The target is an ANTAR domain-containing protein from Streptomyces.

Target sequence: MESHPSIDQARGMLMTLGPCTADEAWEILVEVSQHSNTKLRAVAEELIATTEGEPLPTPVRVALGEALRRRRAATG

Starting antibody Fv, numbered sequentially along its heavy (H:) and light (L:) chains: VH: QVQLQESGGGLVQPRGSLKLSCAASGFTFSDYAMNWVRQAPGKGLEWVARIRSKKRNYATYYADSVRDRFTISRDDSQSMLYLQMNNLKTEDTGIYYCVRGNKKGAFDYWGQGTTLTVSS VL: DIQLTQSPSSLAVSAGEKVTMNCKSSQNLNLLPNFPLNLAWYRQKPGQSPKLLIYWASNRESGVPDRFTGSGSGTDFTLTISSVQAEDLAVYYCKQSLTWYTFGGGTKLEIK

Backbone model:
């Protein structure tokens, strides 16, 4: 499987800022990609861009919020 | 020493076109995302468009109210930001500000603004 | 889709008084527990362009006097001016930058 540096960086960001595990970070990215109808690499690039002050596109922000909410409820 | 100076505003008829310019100085222009923000007479502030830095491949984004009518662009060699406005409507009337974005998600420098009036 | 509601819409106070104004977000601005709060405050004096006062909800921009304090989290944010001066006559706007950009409607501060 080919390496995707932006995806790895976004996983690391989520692991730190969540916080969450590496597996959880991957699941979040995949879920956000699917529910925002946005390629996984593009989701990762948008998330990384927030560290430089960029806002999130609405579909990505909404999908991320849902993914996080769902995981908080599951650990409850 | 950061300076942003807008120009090109004026009186335009509905469905007309106008191009705004912003001359930037005092910072490395290519490192910053740039924005246009407008303010209708007696009203609040409304974000219009953003163009990302060279590092972010100059990606462009628009408020829904102006999508497909306005085009944001930049010339990093001349430190210029532009807004091409087509199919203008009376609700586009207002002061247009050239605005620098920073890494903290804030608009840290604003020009003095240039006024667009769309009236028959 | 994030709306910001500012209150009050206007107020008038005497110099030296404490002023508190509010910004309420339609959605929680805490994206992640350790993520910066993407809420900023701007001041627009009469006839002038806006000026950044506060970023990340509570951090003063360089050169902003310490009488300006931002606070809050989630959906509720405040800007406080501890001792209002004549030069503080302005409209104050909050702005979110979590998903694109939304400004509040503004709070107009007048000095008696």
């Amino acid at each position: 499987m080919e390496s995707h540096p932006s995806i790895d960086q976004a996983r690391g960001m989520l692991m730190t800022l969540g916080p969450c595990t590496a597996d959880e970070a991957w699941e979040i990215l995949v879920e956000v990609s699917q529910h925002s109808n946005t390629k996984l690499r593009a989701v990762a690039e948008e998330l990384i861009a927030t560290t430089e002050g960029e806002p999130l596109p609405t579909p990505v922000r909404v999908a991320l919020g849902e993914a996080l909410r769902r995981r908080r409820a599951a650990t409850g | 020493q950061v300076q942003l100076q807008e120009s090109g505003g004026g009186l335009v008829q509905p469905r007309g076109s106008l191009k705004l310019s912003c001359a930037a100085s005092g910072f490395t222009f290519s490192d910053y995302a740039m924005n246009w923000v407008r303010q209708a007479p007696g009203k609040g502030l409304e974000w219009v468009a953003r163009i990302r830095s060279k590092k972010r491949n100059y990606a462009t984004y628009y408020a829904d109210s102006v999508r497909d009518r306005f085009t944001i662009s930049r010339d990093d060699s001349q430190s210029m930001l532009y807004l091409q406005m087509n199919n203008l409507k009376t609700e586009d009337t207002g002061i247009y500000y050239c605005v620098r974005g920073n890494k903290k998600g804030a608009f840290d420098y604003w020009g003095q603004g240039t006024t667009l009036t769309v009236s028959s | 889709d994030i709306q910001l509601t500012q209150s009050p819409s206007s107020l008038a106070v005497s110099a030296g008084e404490k002023v508190t104004m509010n910004c309420k977000s339609s959605q929680n601005l805490n994206l992640l527990p350790n993520f910066p709060l993407n809420l900023a405050w701007y001041r627009q004096k009469p006839g002038q362009s806006p000026k950044l006062l506060i970023y990340w909800a509570s951090n003063r921009e360089s050169g902003v006097p310490d009488r300006f304090t931002g606070s809050g989290s989630g959906t509720d944010f405040t800007l406080t001016i501890s001792s209002v001066q004549a030069e503080d006559l302005a409209v104050y706007y909050c702005k979110q930058s979590l998903t694109w950009y939304t400004f509040g409607g503004g709070t107009k501060l007048e000095i008696k």

All structures and binding outcomes here were predicted by computation, and none was measured.

## Variant 1

The edits were H:p.Lys55Pro, L:p.Asn34Arg and L:p.Phe35Trp. H:Lys55 had formed a salt bridge with target Glu52, L:Asn34 had bonded to Leu17's backbone, and L:Phe35 had touched Met13, Leu17 and Thr50.

Predicted binding was on par with the starting design, which was kept. Proline lost the bridge, while arginine added Thr16 and Pro19 and tryptophan reached more leucines. Gains and losses may have cancelled.

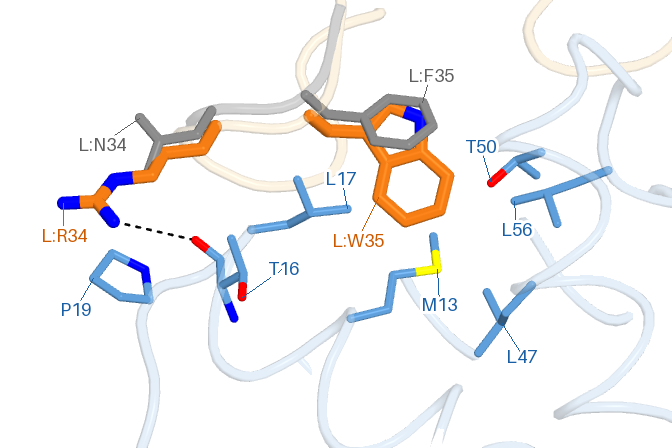
L:p.Phe35Trp and L:p.Asn34Arg near Met13, Leu17 and Pro19, with old side chains gray, new ones orange and target residues blue. These views use one predicted model apiece and draw its polar contacts as dashes; only those that persist from model to model count as bonds in the text.

## Variant 2

L:p.Pro33Lys replaced a CDR-L1 proline that rested against target Gly18.

Next to the starting design, this variant was predicted to bind better, and it became the best design so far. L:Lys33 made backbone hydrogen bonds with Leu17 and Gly18 and touched Pro19. Proline lacks an amide hydrogen and constrains the backbone, so its removal may have mattered more than the added charge.

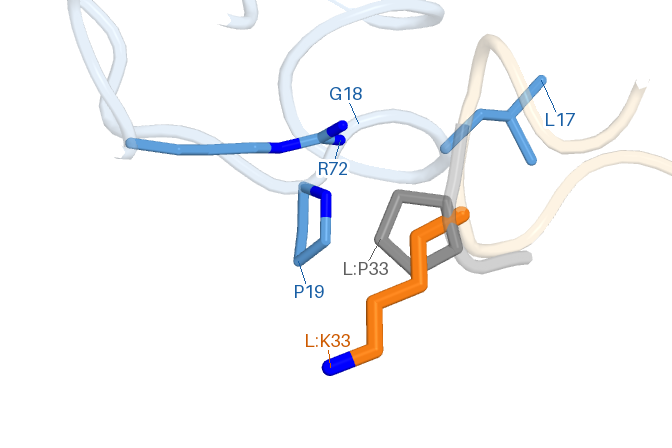
L:p.Pro33Lys with target Leu17, Gly18 and Pro19.

## Variant 3

H:p.Arg52Tyr replaced a CDR-H2 arginine that bridged target Glu46 and Glu54.

With this edit, predicted affinity fell sharply, and it was discarded. The complex could not be modelled reliably. Neutral tyrosine probably could not substitute for a positive charge shared between two carboxylates.

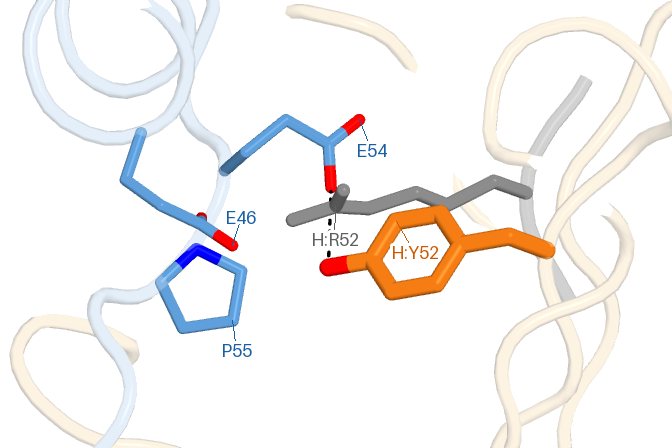
H:p.Arg52Tyr with target Glu46 and Glu54.

## Variant 4

This variant combined H:p.Ala33Phe, L:p.Leu32Gly and L:p.Tyr101Phe. H:Ala33 had grazed target Glu54, L:Leu32 had nestled against Leu14, Leu17, Gly18 and Leu68, and L:Tyr101 had touched Pro55.

After these edits, predicted affinity was much lower, and they were dropped. H:Phe33 met Glu52 and Glu54, and L:Phe101 kept Pro55. Glycine vacated the leucine patch and neighbouring L:Leu31 lost its packing, making lost hydrophobic burial a plausible cause.

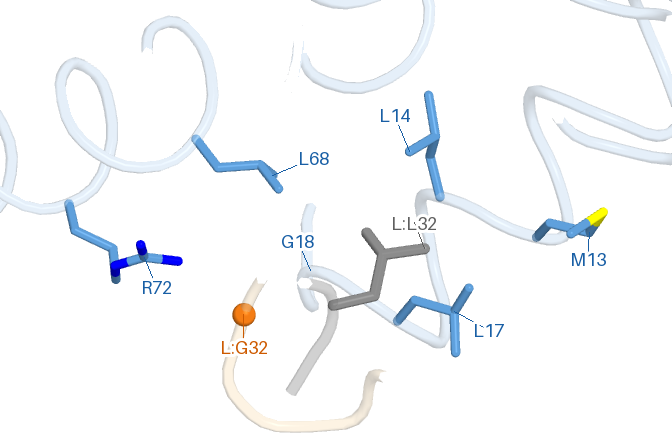
L:p.Leu32Gly with target Leu14, Leu17 and Leu68.

## Variant 5

The edits were L:p.Asn34Arg, L:p.Phe35Met and L:p.Thr99Ser. L:Asn34 had bonded to target Thr16 and Leu17, L:Phe35 had touched Met13, Leu17, Thr50 and Thr51, and L:Thr99 had engaged Leu56, Thr58 and Arg61.

Binding was predicted to be tighter than for the best design so far, and all three were carried forward. Arginine added Pro19, methionine retained Leu17 and Thr50, and serine traded a bond to Thr58's backbone for one to Arg61. Their separate contributions could not be resolved.

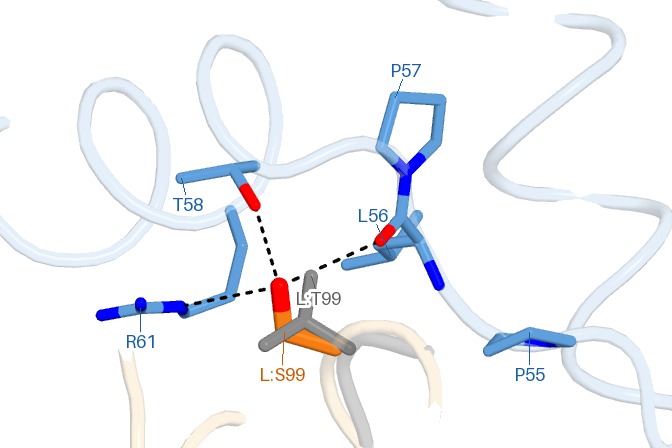
L:p.Thr99Ser with target Leu56, Thr58 and Arg61.

## Variant 6

H:p.Lys103Asn came with L:p.Lys33Pro and L:p.Arg34Leu. The old residues had bonded to the target's backbone: H:Lys103 at Gly53, L:Lys33 at Leu17 and Gly18, and L:Arg34 at Thr16 and Leu17.

Next to the best design so far, this variant was predicted to bind worse and was set aside. Of those bonds, only the one from L:Leu34 to Leu17 remained, a loss that probably loosened the fit.

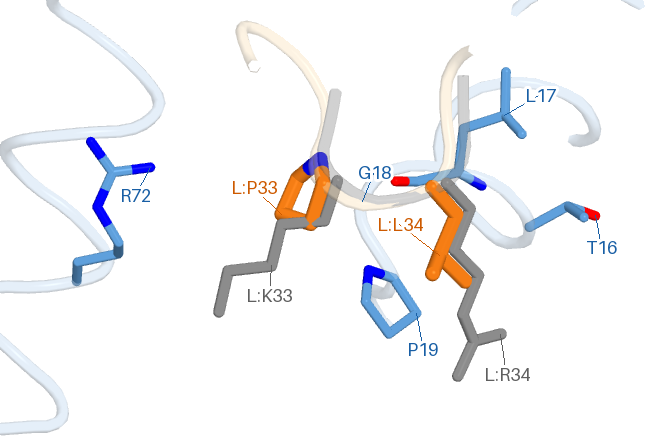
L:p.Arg34Leu and L:p.Lys33Pro with target Thr16, Leu17 and Gly18.

## Variant 7

H:p.Arg56Tyr replaced an arginine that lay against target Ala49 and bridged Glu52.

Predicted affinity held steady with this edit, which was not adopted. Tyrosine kept Ala49 and hydrogen-bonded to Glu52. Charge seemed dispensable here, perhaps because H:Lys55 also paired with Glu52.

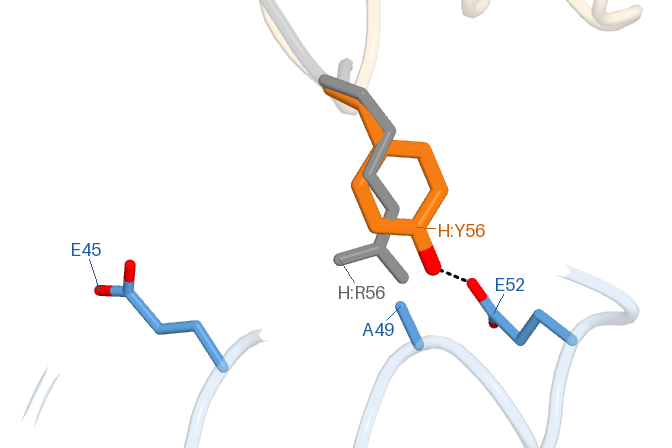
H:p.Arg56Tyr with target Ala49 and Glu52.

## Variant 8

The edits were H:p.Arg52Tyr, H:p.Asn102Phe and L:p.Trp100Tyr. H:Arg52 had bridged target Glu46 and Glu54, H:Asn102 had brushed Glu52 and Gly53, and L:Trp100 had covered Pro55 and Pro57.

Afterwards, predicted affinity was far lower, and none was kept. H:Tyr52 hydrogen-bonded to Glu54, H:Phe102 found no stable partner, and L:Tyr100 added a backbone bond with Leu56. Losing H:Arg52, already costly alone, was the likeliest cause.

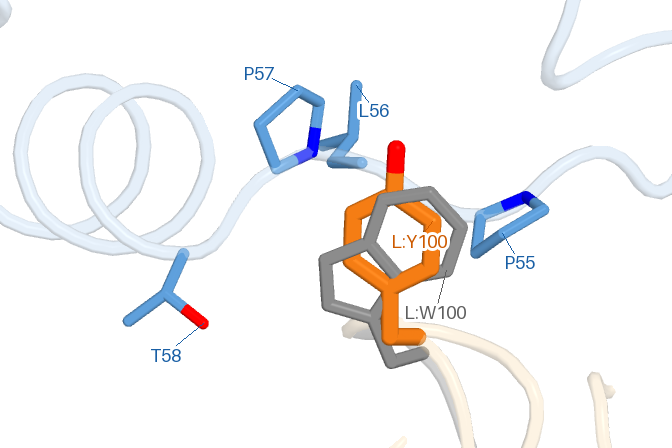
L:p.Trp100Tyr with target Pro55, Leu56 and Pro57.

## Variant 9

This variant carried H:p.Arg52His, H:p.Asn102His and L:p.Leu98Trp. The heavy-chain residues had the contacts just described, while L:Leu98 had bonded to target Leu56's backbone and touched Arg61.

Binding was predicted to be much looser, so the best design so far stood. H:His52 hydrogen-bonded to Glu54, and H:His102 made no lasting contact. Tryptophan reached Thr50 and Leu64, but L:Leu31 lost its packing. Short, mostly neutral histidine probably replaced arginine poorly.

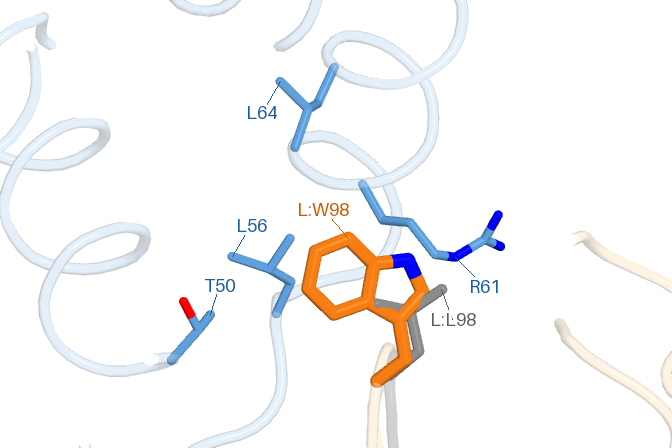
L:p.Leu98Trp with target Thr50, Leu56, Arg61 and Leu64.

## Variant 10

L:p.Met35Leu replaced a methionine lying against target Leu17 and Thr50.

Compared with the best design so far, predicted binding was worse, and methionine stayed. Leucine only skimmed both residues, and L:Leu31 lost its backbone bond to Arg72. A shorter, branched side chain apparently lacked the necessary reach.

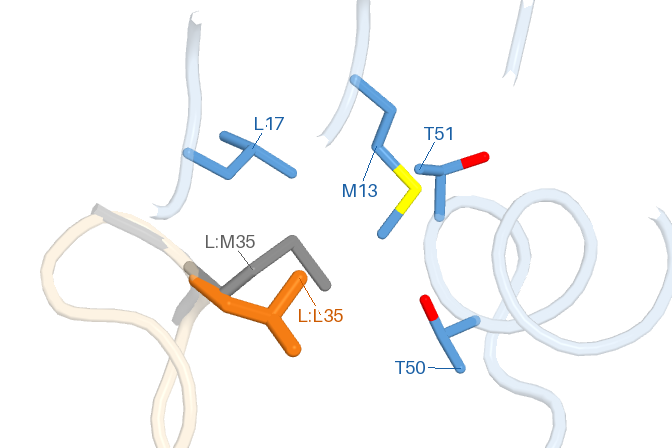
L:p.Met35Leu with target Leu17 and Thr50.

## Variant 11

The edits were H:p.Arg50Gly, H:p.Arg56Gly and L:p.Ser99Tyr. The arginines had bridged target Glu54 and Glu52, respectively, and L:Ser99 had bonded to Leu56, Thr58 and Arg61.

With these edits, predicted affinity fell steeply, and they were discarded. No dependable binding arrangement emerged. Lost bridges, a floppier CDR-H2 or crowding by tyrosine could each have contributed.

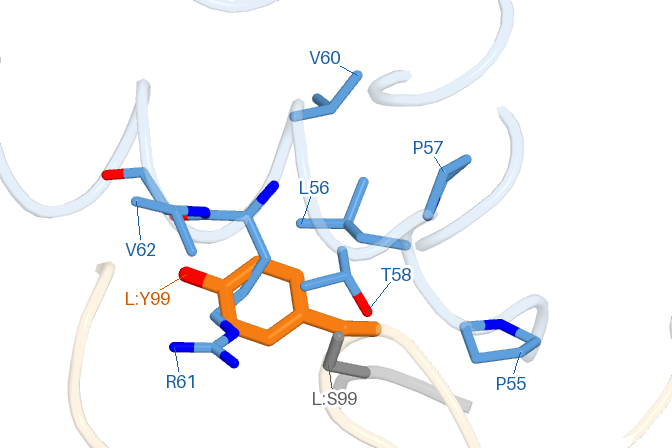
L:p.Ser99Tyr laid onto the earlier design's pose, with target Leu56, Thr58 and Arg61.

## Variant 12

H:p.Arg50Asn replaced an arginine that bridged target Glu54.

After this edit, predicted affinity was about the same, and arginine was retained. Asparagine made no consistent contact, but H:Arg56 switched from Glu52 to Glu46 and Glu54, which may have compensated.

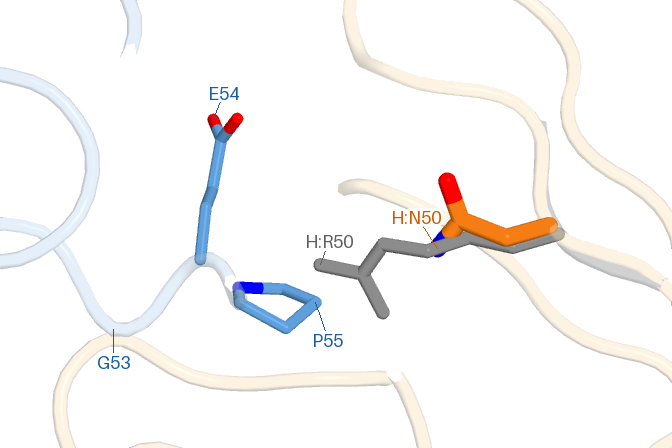
H:p.Arg50Asn with target Glu54 and Pro55.

## Variant 13

This variant combined H:p.Arg52Leu, H:p.Arg56Tyr and L:p.Leu98Met. The arginines had together bridged target Glu46, Glu52 and Glu54, while L:Leu98 had contacted Leu56 and Arg61.

Binding was predicted to be far looser, and the edits were dropped. Leucine merely touched Glu54, tyrosine bonded to Glu52, and methionine preserved its predecessor's contacts. Since H:p.Arg56Tyr alone had been neutral, suspicion fell mainly on losing H:Arg52.

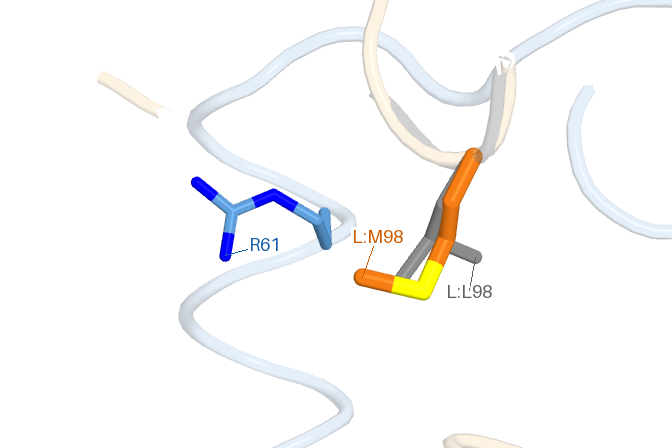
L:p.Leu98Met with target Arg61.

## Variant 14

The edits were H:p.Arg52Glu, L:p.Leu32Ile and L:p.Arg34Phe. H:Arg52 had bridged target Glu46 and Glu54, L:Leu32 had filled the patch around Leu14, and L:Arg34 had contacted Thr16, Leu17 and Pro19.

Next to the best design so far, this variant was predicted to bind much worse and was not kept. Glutamate sat near Glu54, probably repelling it. Isoleucine shifted to Leu17 and Leu64, phenylalanine only grazed Thr16, and L:Lys33 lost both backbone bonds.

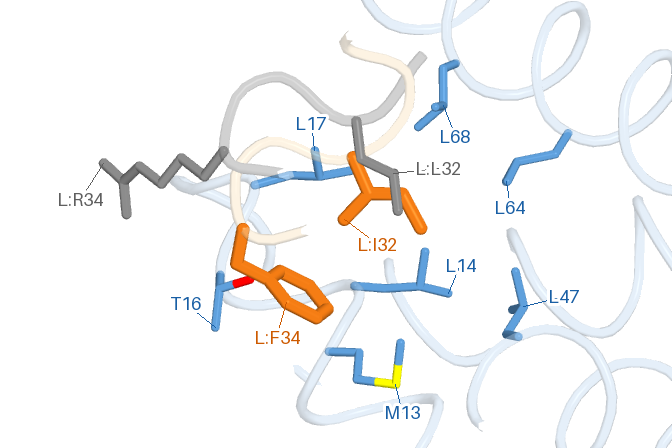
L:p.Leu32Ile and L:p.Arg34Phe with target Thr16, Leu17 and Leu64.

## Variant 15

H:p.Arg52Tyr came with L:p.Leu31Phe and L:p.Ser99Phe. H:Arg52 had held its two bridges, L:Leu31 had contacted target Leu64, Leu68 and Arg72, and L:Ser99 had bonded to Leu56, Thr58 and Arg61.

With these edits, predicted affinity fell heavily, and all were discarded. The complex could not be placed with confidence. H:p.Arg52Tyr alone had done likewise, so little could be inferred about the phenylalanines.

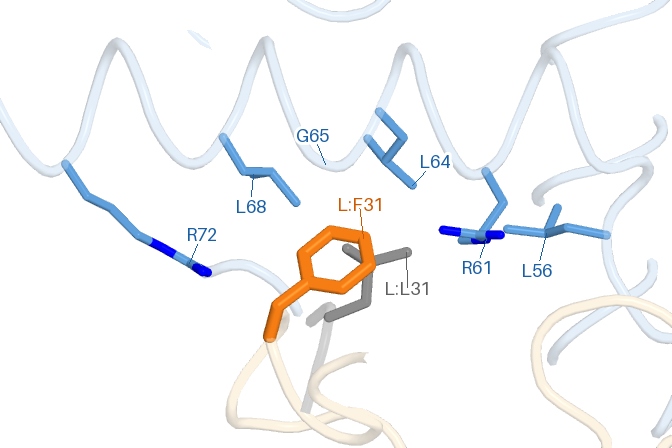
L:p.Leu31Phe laid onto the earlier design's pose, with target Leu64, Leu68 and Arg72.

## Variant 16

The edits were L:p.Asn38Gln, L:p.Trp100Thr and L:p.Tyr101Thr. L:Asn38 had lacked a stable target contact, both CDR-L3 aromatics had touched target Pro55, and L:Trp100 had also covered Pro57.

After these edits, predicted affinity was higher, and this became the best design so far. L:Gln38 brushed Gly53, L:Thr100 bonded to Leu56's backbone, and L:Thr101 skimmed Pro55. L:Ser99 lost two bonds, but H:Arg50 and H:Arg52 gained Pro55, and H:Tyr61 bonded to Glu46. Smaller side chains may have let the heavy chain settle closer, though no edit was tested alone.

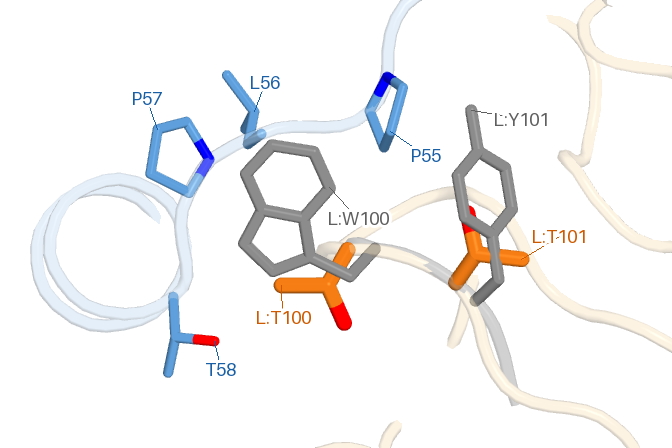
L:p.Trp100Thr and L:p.Tyr101Thr with target Pro55, Leu56 and Pro57.

## Variant 17

This variant carried L:p.Leu31Lys, L:p.Ser97His and L:p.Leu98Met. L:Leu31 had contacted target Leu64, Leu68 and Arg72, L:Ser97 had grazed Glu54 and Pro55, and L:Leu98 had bonded to Leu56's backbone.

Binding was predicted to be much looser, and the edits were dropped. Histidine engaged Gly53 and Pro55, and methionine kept the Leu56 bond. Lysine left the leucines and sat near positively charged Arg69, while L:Lys33 lost its backbone bonds. Repulsion and lost packing probably unseated CDR-L1.

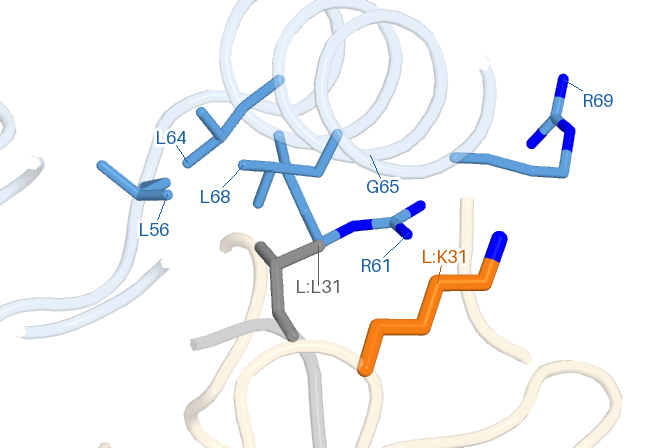
L:p.Leu31Lys with target Leu64, Leu68 and Arg69.

## The final design

Variant 16 was the overall best, with a confidently modelled interface and far better predicted binding than the start. It carried L:p.Pro33Lys, L:p.Asn34Arg, L:p.Phe35Met, L:p.Asn38Gln, L:p.Thr99Ser, L:p.Trp100Thr and L:p.Tyr101Thr.

Final sequence: VH: QVQLQESGGGLVQPRGSLKLSCAASGFTFSDYAMNWVRQAPGKGLEWVARIRSKKRNYATYYADSVRDRFTISRDDSQSMLYLQMNNLKTEDTGIYYCVRGNKKGAFDYWGQGTTLTVSS VL: DIQLTQSPSSLAVSAGEKVTMNCKSSQNLNLLKRMPLQLAWYRQKPGQSPKLLIYWASNRESGVPDRFTGSGSGTDFTLTISSVQAEDLAVYYCKQSLSTTTFGGGTKLEIK

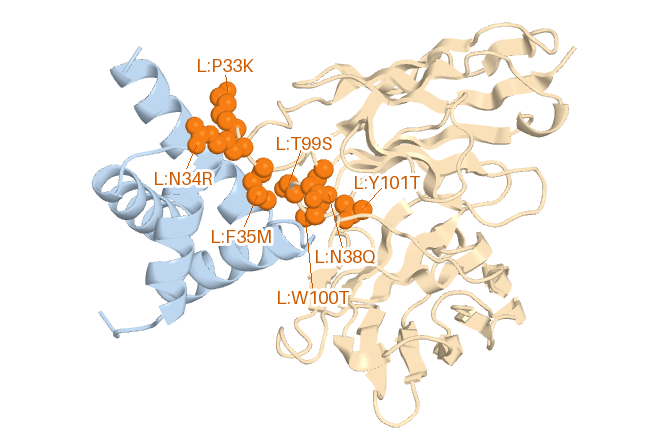
The final complex, with the target pale blue, the binder pale orange and side chains that differ from the start as orange spheres.

## What the target wants

The predictions favored positive charge facing target Glu46, Glu52 and Glu54, above all from H:Arg52. H:Arg50 and H:Arg56 each tolerated a neutral polar replacement.

Against target Leu14, Leu17, Leu64 and Leu68, they favored hydrophobic L:Leu31 and L:Leu32, with long, flexible L:Met35 reaching Leu17 and Thr50. L:Lys33 and L:Arg34 supplied hydrogen bonds to the backbone from Thr16 to Gly18. In CDR-L3, small polar residues at L:99 to L:101 were favored as parts of combined edits, with L:Leu98 and L:Thr100 bonding to Leu56's backbone and L:Ser99 to Arg61.

The predictions argued against replacing H:Arg52, restoring proline at L:33 or using leucine at L:35. Less certainly, because the evidence came from combined edits, they also disfavored lysine at L:31 and glycine at L:32.